Substitutions in a nanobody against EpsH

The target is EpsH from Eubacteriales, possibly a single domain of the protein. Its site consists of helices and adjoining loops, where hydrophobic side chains mix with polar and charged ones.

Target sequence: MIFVTLGSQKFQFNRLLKEIDRLVEEGIITDEVFAQIGYSDYKPKNYNYKEFLDREEFTSIMNKCNKVITHGGTGAIINAIKKRKKVIAIPRLIDFREHVDNHQIQIVNQFKSMGFIYAVYNTNELEHAIDRIEKFETKEYISNTEEIIESICEFIK

Starting nanobody: QVQLVESGGGSVQAGGSLRLSCAASGYSIIFGVMAWFRQAPGKGDERVAVIVPILDTTNYADSVKGRFTISQDNAKNTVYLQMNSLKPEDTALYYCASVHVTPSGKIEYNWGQGTQVTVSS

The two are predicted to dock like this:
């Protein structure tokens, strides 16, 4: 199951919802999809959605899914990572009137560089990202922690 | 500019407790890894505890397991080391270090000046 979350922003993210709808209709996405669409006025035709979820609904759907498609919000990304989900993140962009600025690009870049998410900057890349996310490993920190500790030790010296 | 500032060191009798703080500025701790190290006189650096803030996972040196607890407060951008059942051999300069990812995707390494912990018998 794929859980799509757009956050609580008072802006449209129809660009993402439409591309997901196309991929489901064309049989490229075969997983069940549920979307929290928030303030976006595009209504998906090929997958289930709700405008807003209460805490219990959100937690229930998050527990059922294994993949999350979300925006570039820090809170949304952290929540999915803490739940050990495979995460695709797409930043909201001012050019599409999805936010007041492009700050989400930097957030997505940071999480991508840490190896926690698959970043998508253009929705035409989403098909490739869905195919790749099945093979994507979220960093498991026991092994990486020891490498990072050794790296810190080398710098201190 | 990134800075790590330790506080909470001091003198305590054996069996006592201290809580160290490492306040980070110039970056958010969720984009990195934080570690406490200690250096006793005449000895090399020992890794004491590590936290990965985004996952809230921790790791401890065997010498401090069950006595020390690393924790975080993301709202204060701060990492803590609770040190219980202190022993004279815990006497050291304690400092925090970090590795983190910048908004441009670069990896940066930082350390603080440290805070002294002295445990007397």
């Amino acid at each position: 199951m794929i859980f799509v979350t757009l956050g609580s922003q008072k802006f449209q993210f129809n660009r993402l919802l439409k591309e997901i709808d196309r991929l489901v209709e064309e049989g490229i996405i075969t997983d069940e999809v549920f979307a929290q669409i928030g303030y976006s006025d595009y209504k998906p035709k090929n997958y289930n959605y709700k405008e807003f979820l209460d805490r219990e609904e959100f937690t229930s759907i998050m527990n059922k899914c294994n993949k999350v498609i979300t925006h570039g919000g820090t809170g949304a990304i952290i929540n999915a990572i803490k739940k050990r989900k495979k995460v695709i993140a797409i930043p909201r962009l001012i050019d599409f009137r999805e936010h007041v600025d492009n700050h989400q690009i930097q957030i997505v870049n940071q999480f991508k560089s840490m190896g926690f998410i698959y970043a998508v900057y253009n929705t035409n890349e989403l098909e490739h990202a869905i195919d790749r996310i099945e093979k994507f490993e979220t960093k498991e920190y026991i092994s990486n922690t020891e490498e990072i500790i050794e790296s810190i030790c080398e710098f201190i010296k | 500019q990134v800075q790590l500032v330790e506080s909470g060191g001091g003198s305590v009798q054996a069996g006592g407790s201290l809580r160290l703080s490492c306040a980070a500025s110039g970056y958010s701790i969720i984009f990195g890894v934080m570690a406490w190290f200690r250096q006793a006189p005449g000895k090399g650096d020992e890794r004491v505890a590590v936290i990965v803030p985004i996952l809230d996972t921790t790791n401890y040196a065997d010498s401090v397991k069950g006595r020390f607890t690393i924790s975080q407060d993301n709202a204060k951008n701060t990492v803590y080391l609770q040190m219980n059942s202190l022993k004279p051999e815990d006497t050291a300069l304690y400092y925090c270090a970090s590795v983190h990812v910048t908004p441009s995707g670069k990896i940066e390494y930082n350390w603080g000046q440290g805070t002294q912990v002295t445990v007397s018998s």

Every structure and outcome here is computed, and none is measured. Each variant is built on the best design so far, called the baseline, and compared with it. All substitutions are in the binder.

The first variant is G105K+Y109K, in CDR3. The starting design has no reliable placement on EpsH, so the old residues' contacts are unknown. The pair produces looser predicted binding than the baseline. The variant cannot be placed either, leaving the loss unexplained.

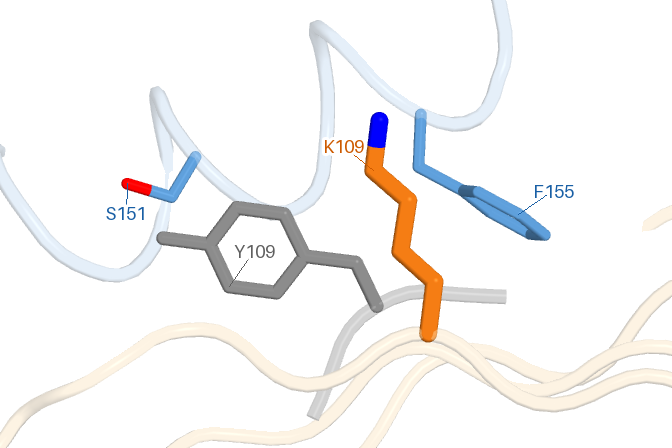
Y109K beside target Ser151 and Phe155, with the old side chain gray, the new one orange and target residues blue. Here and below, any dashes link polar atoms that lie close in one sampled model; the text follows the consensus of the predictions, so the two can differ.

I54F changes Ile54 in CDR2, whose contacts are likewise unknown. It is expected to lower affinity. The binding position stays uncertain, though the ring may be too bulky here.

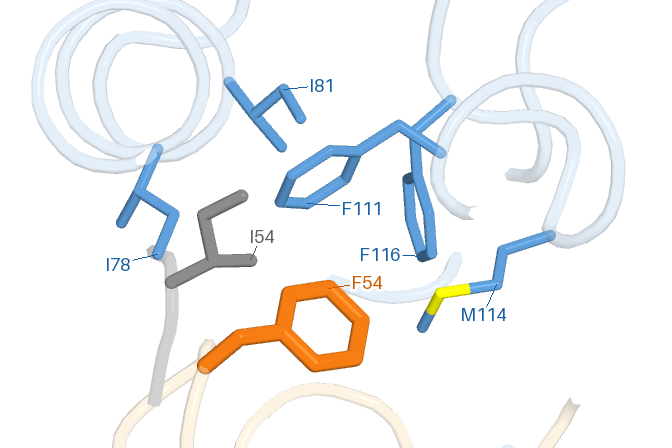
I54F with target Ile78, Ile81 and Phe116.

I54A shortens the same isoleucine to a methyl group. This variant ranks higher for predicted binding and becomes the baseline. The nanobody now takes a defined position, with Ala54 against target Phe116. A small side chain probably lets the loop settle where larger ones obstruct it.

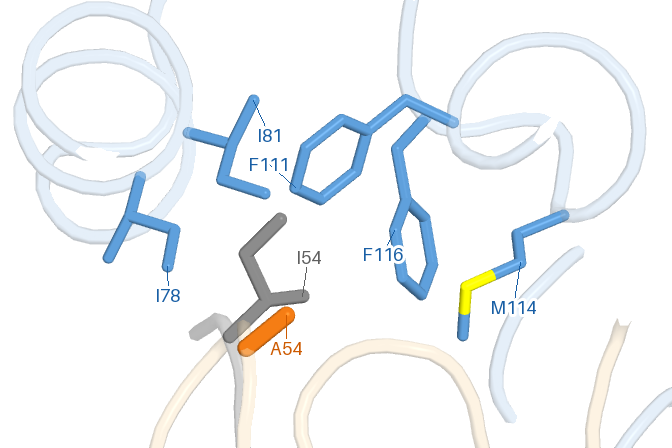
I54A with target Ile78, Ile81 and Phe116.

F31Y adds a hydroxyl to Phe31 in CDR1, which rests against target Gln110, Phe111 and Met114. Modelling suggests it renders the binder far less potent at binding. The defined position is lost, perhaps because a polar group is costly to bury among these mostly nonpolar neighbours.

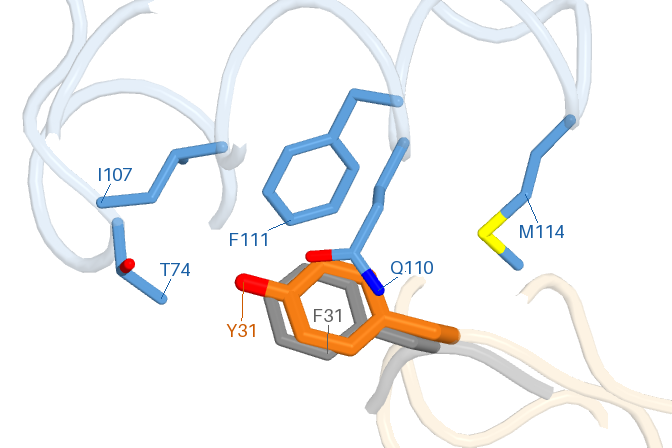
F31Y with target Gln110, Phe111 and Met114.

P103Q replaces a CDR3 proline lying against target Gln106 and Gln110. It makes predicted binding weaker. The glutamine keeps only Gln110, although binder Val99 and Tyr109 gain contacts with target Ile148 and Ser151, respectively. Proline's rigid ring may help shape this loop.

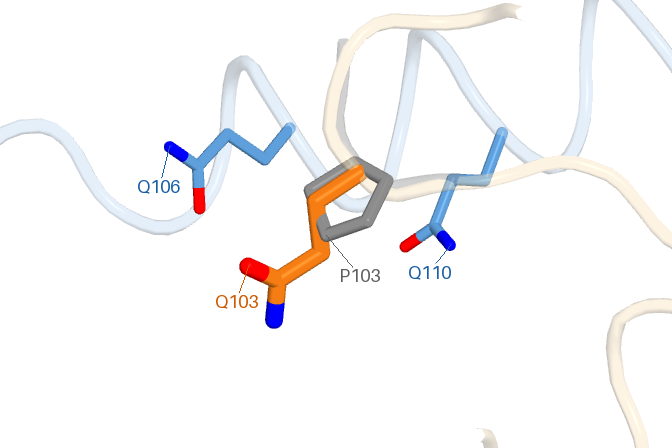
P103Q with target Gln106 and Gln110.

L55G+T57S alters CDR2, where Leu55 sits on target Ile81 and Phe116, and Thr57 grazes target Arg84 and Thr145. The pair greatly weakens computed binding, and no dependable placement remains. Losing leucine's hydrophobic bulk is a plausible cause, but the two effects cannot be separated.

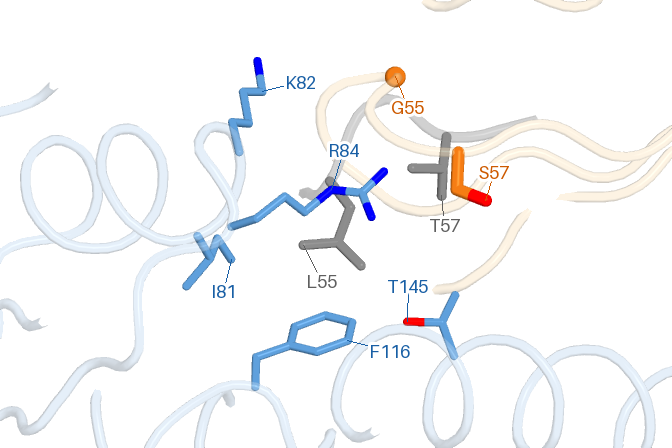
L55G+T57S laid onto the earlier design's pose, with target Ile81, Arg84, Phe116 and Thr145.

G32A+T57D changes that same threonine along with Gly32 in CDR1, which brushes target Met114. The pair produces tighter predicted binding and is carried forward. Ala32 still only brushes Met114, while Asp57 forms a salt bridge with target Arg84 and contacts Ile142. Elsewhere, binder Val33 moves from target Ile152 to Tyr141, and binder Phe37 from target Ile156 to Ile149. Binder Val50 gains target Thr145, and binder Arg47 loses target Cys153. Pairing opposite charges could explain the gain, but neither substitution is tested alone.

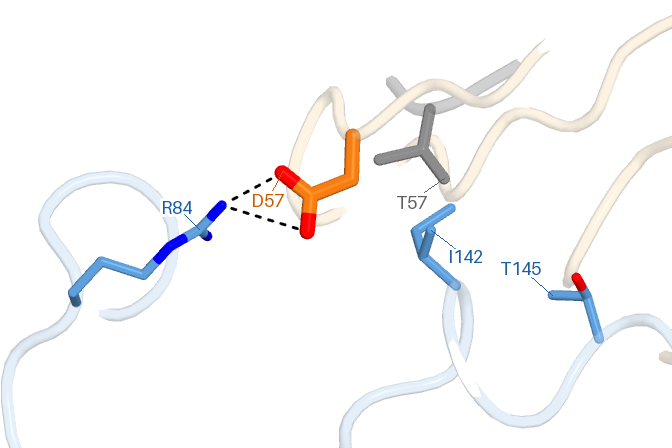
T57D with target Arg84, Ile142 and Thr145.

A32Y replaces the new alanine, in light contact with target Met114. It is expected to lower affinity sharply. The complex becomes uncertain, suggesting too little room for a ring.

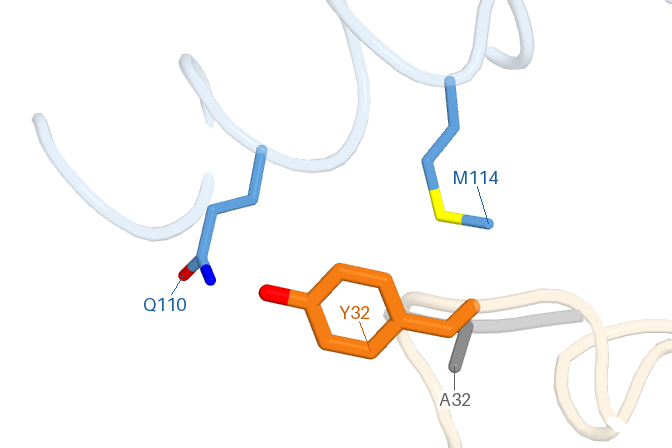
A32Y laid onto the earlier design's pose, with target Gln110 and Met114.

F31W enlarges the ring that meets target Gln110, Phe111 and Met114. This variant ranks far below the baseline for predicted binding and has no reliable placement. Together with the tyrosine result, this suggests a space closely fitted to phenylalanine.

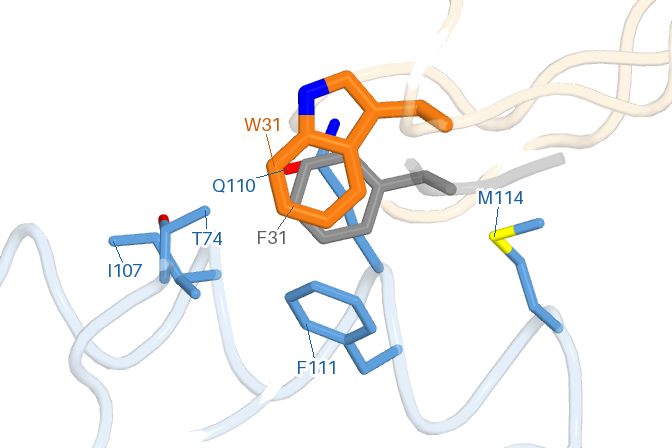
F31W with target Gln110, Phe111 and Met114.

L55I swaps the leucine on target Ile81 and Phe116 for its isomer. The model suggests this leaves the binder less potent at binding. Ile55 keeps both partners, but the contact shifts at binder positions 33, 37, 47 and 50 that came with G32A+T57D mostly reverse. Branching nearer the backbone may nudge the whole nanobody.

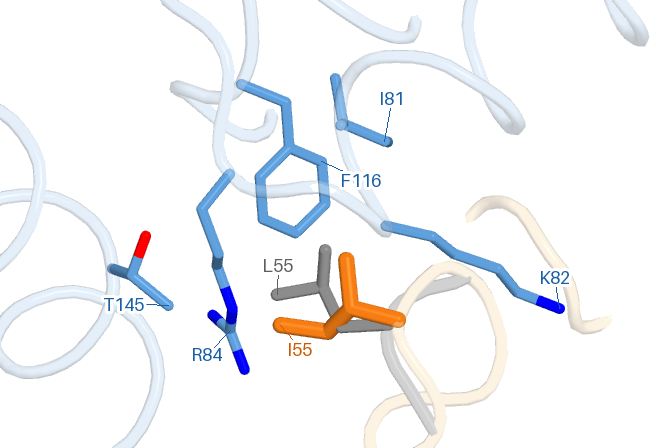
L55I, with the old binder laid onto the new pose, beside target Ile81 and Phe116.

A35M+L55W changes that leucine together with Ala35 in CDR1, which has no consistent target contact. The pair makes predicted binding much weaker, and the binder's position becomes unclear. Tryptophan may crowd the interface, or methionine may disturb the nanobody's own packing.

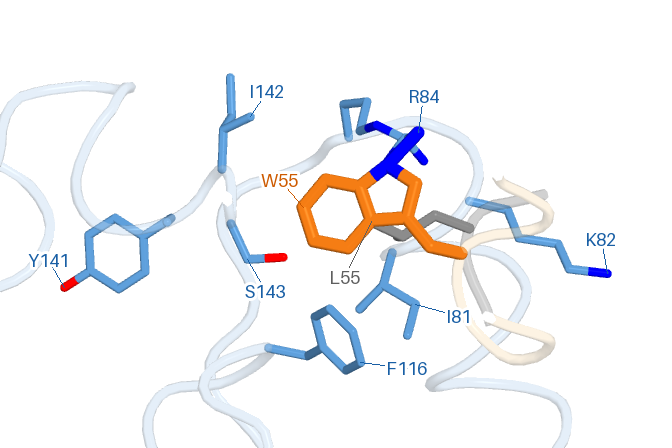
L55W with target Ile81, Arg84 and Phe116.

V101F alters a CDR3 valine that touches target Gln110, Ser113 and Met114 and has a backbone hydrogen bond to Gln110. It strengthens computed binding and joins the baseline. Phe101 keeps the hydrogen bond, Ser113 and Met114, and trades packing against Gln110 for target Tyr141, while binder Val52 loses target Ile142. The larger ring probably helps by reaching an aromatic partner.

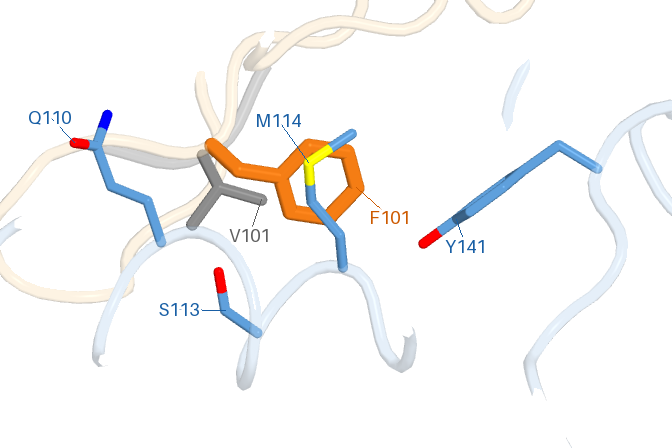
V101F with target Gln110, Ser113, Met114 and Tyr141.

A54I+P103I involves two loops. Ala54 now skims target Ile78, Ile81, Lys82, Phe111 and Phe116, while Pro103 meets target Gln106 and Gln110 and has a backbone hydrogen bond to Asn109. The pair produces far looser predicted binding. Ile54 presses on target Ile78, Ile81 and Phe116, and Ile103 adds target Ile107 but lacks the hydrogen bond. Binder Leu55 and Phe101 gain contacts, while Val33, Phe37 and Val52 lose some. The extra bulk may displace the binder, though either substitution could be responsible.

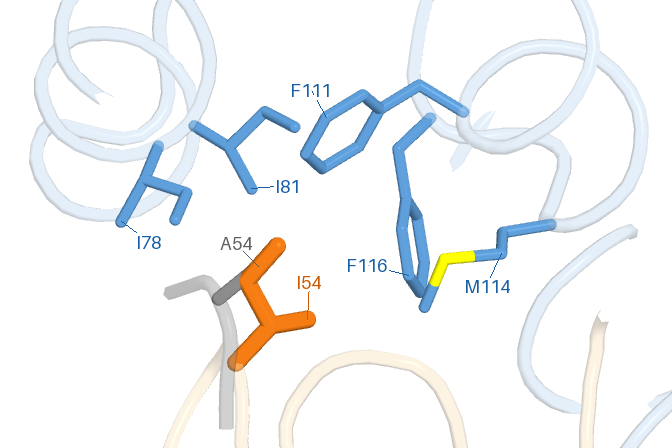
A54I with target Ile78, Ile81 and Phe116.

A32W+F101I replaces the alanine near target Met114 and the phenylalanine on target Ser113, Met114 and Tyr141. It is expected to lower affinity greatly. No trustworthy arrangement emerges. Crowding at position 32 would agree with A32Y, but removing the Phe101 ring may also contribute.

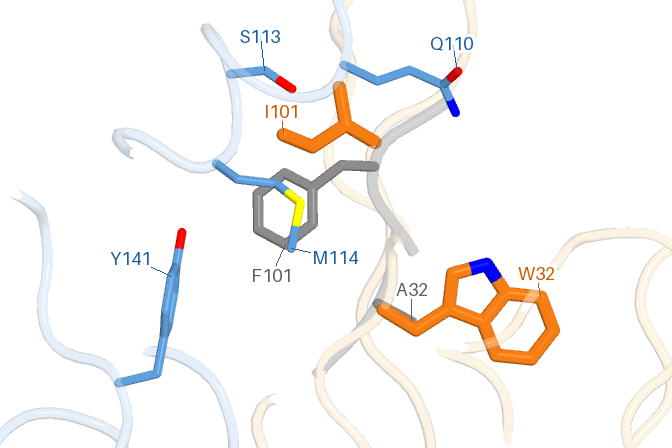
A32W+F101I laid onto the earlier design's pose, with target Ser113, Met114 and Tyr141.

S98P changes a CDR3 serine in marginal contact with target Ile152. The variant ranks far lower for predicted binding and cannot be placed with confidence. Proline restricts the backbone and removes an amide hydrogen, so it may distort the base of the loop.

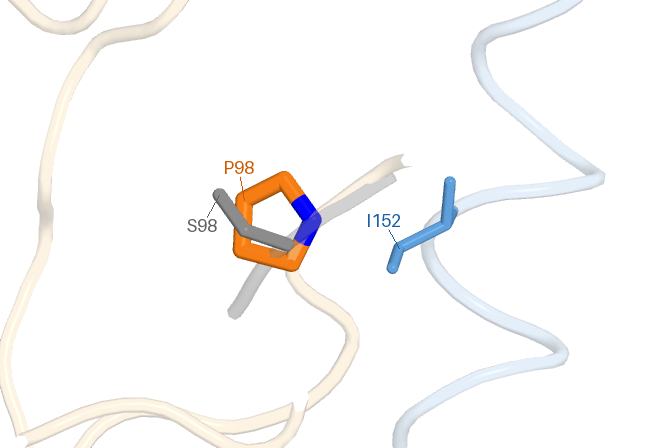
S98P laid onto the earlier design's pose, with target Ile152.

F101Y adds a hydroxyl to the ring lying on target Ser113, Met114 and Tyr141. It is predicted to render the binder less potent at binding. Tyr101 retains the backbone hydrogen bond and the Ser113 and Met114 contacts but loses Tyr141, and binder Tyr109 loses target Ile152. The hydroxyl may shift the ring away from its aromatic partner.

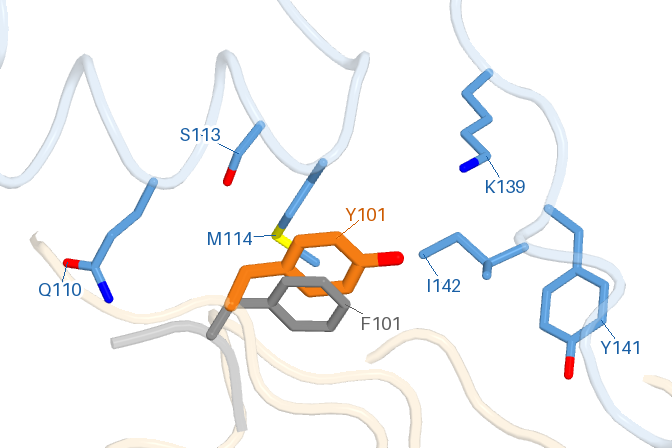
F101Y with target Ser113, Met114 and Tyr141.

The best design overall carries G32A+I54A+T57D+V101F. It ranks far above the start for predicted binding, and its interface is modelled with confidence.

Final nanobody: QVQLVESGGGSVQAGGSLRLSCAASGYSIIFAVMAWFRQAPGKGDERVAVIVPALDDTNYADSVKGRFTISQDNAKNTVYLQMNSLKPEDTALYYCASVHFTPSGKIEYNWGQGTQVTVSS

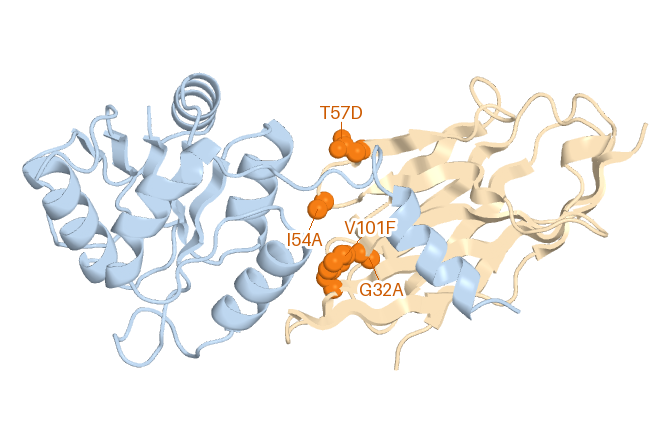
The final complex, with EpsH pale blue, the binder pale orange and side chains that differ from the start as orange spheres.

The predictions favor a binder that covers this site with closely fitted hydrophobic side chains. These are Phe31 against target Gln110 and Phe111, Leu55 against target Ile81 and Phe116, and Phe101 against target Met114 and Tyr141. They also favor proline at binder position 103 and a small residue at 54. Alanine at 32 and an aspartate at 57, facing target Arg84, are supported as a pair.

Binder Phe37, Tyr95, Ala97, Val99, Tyr109 and Trp111 cover the target stretch from Ile148 to Ile156, and binder Arg47 pairs with target Glu146, though no variant tests these individually. The predictions argue against hydroxyls on the rings at 31 and 101, extra bulk at 31, 32 and 54, isoleucine at 55 and proline at 98.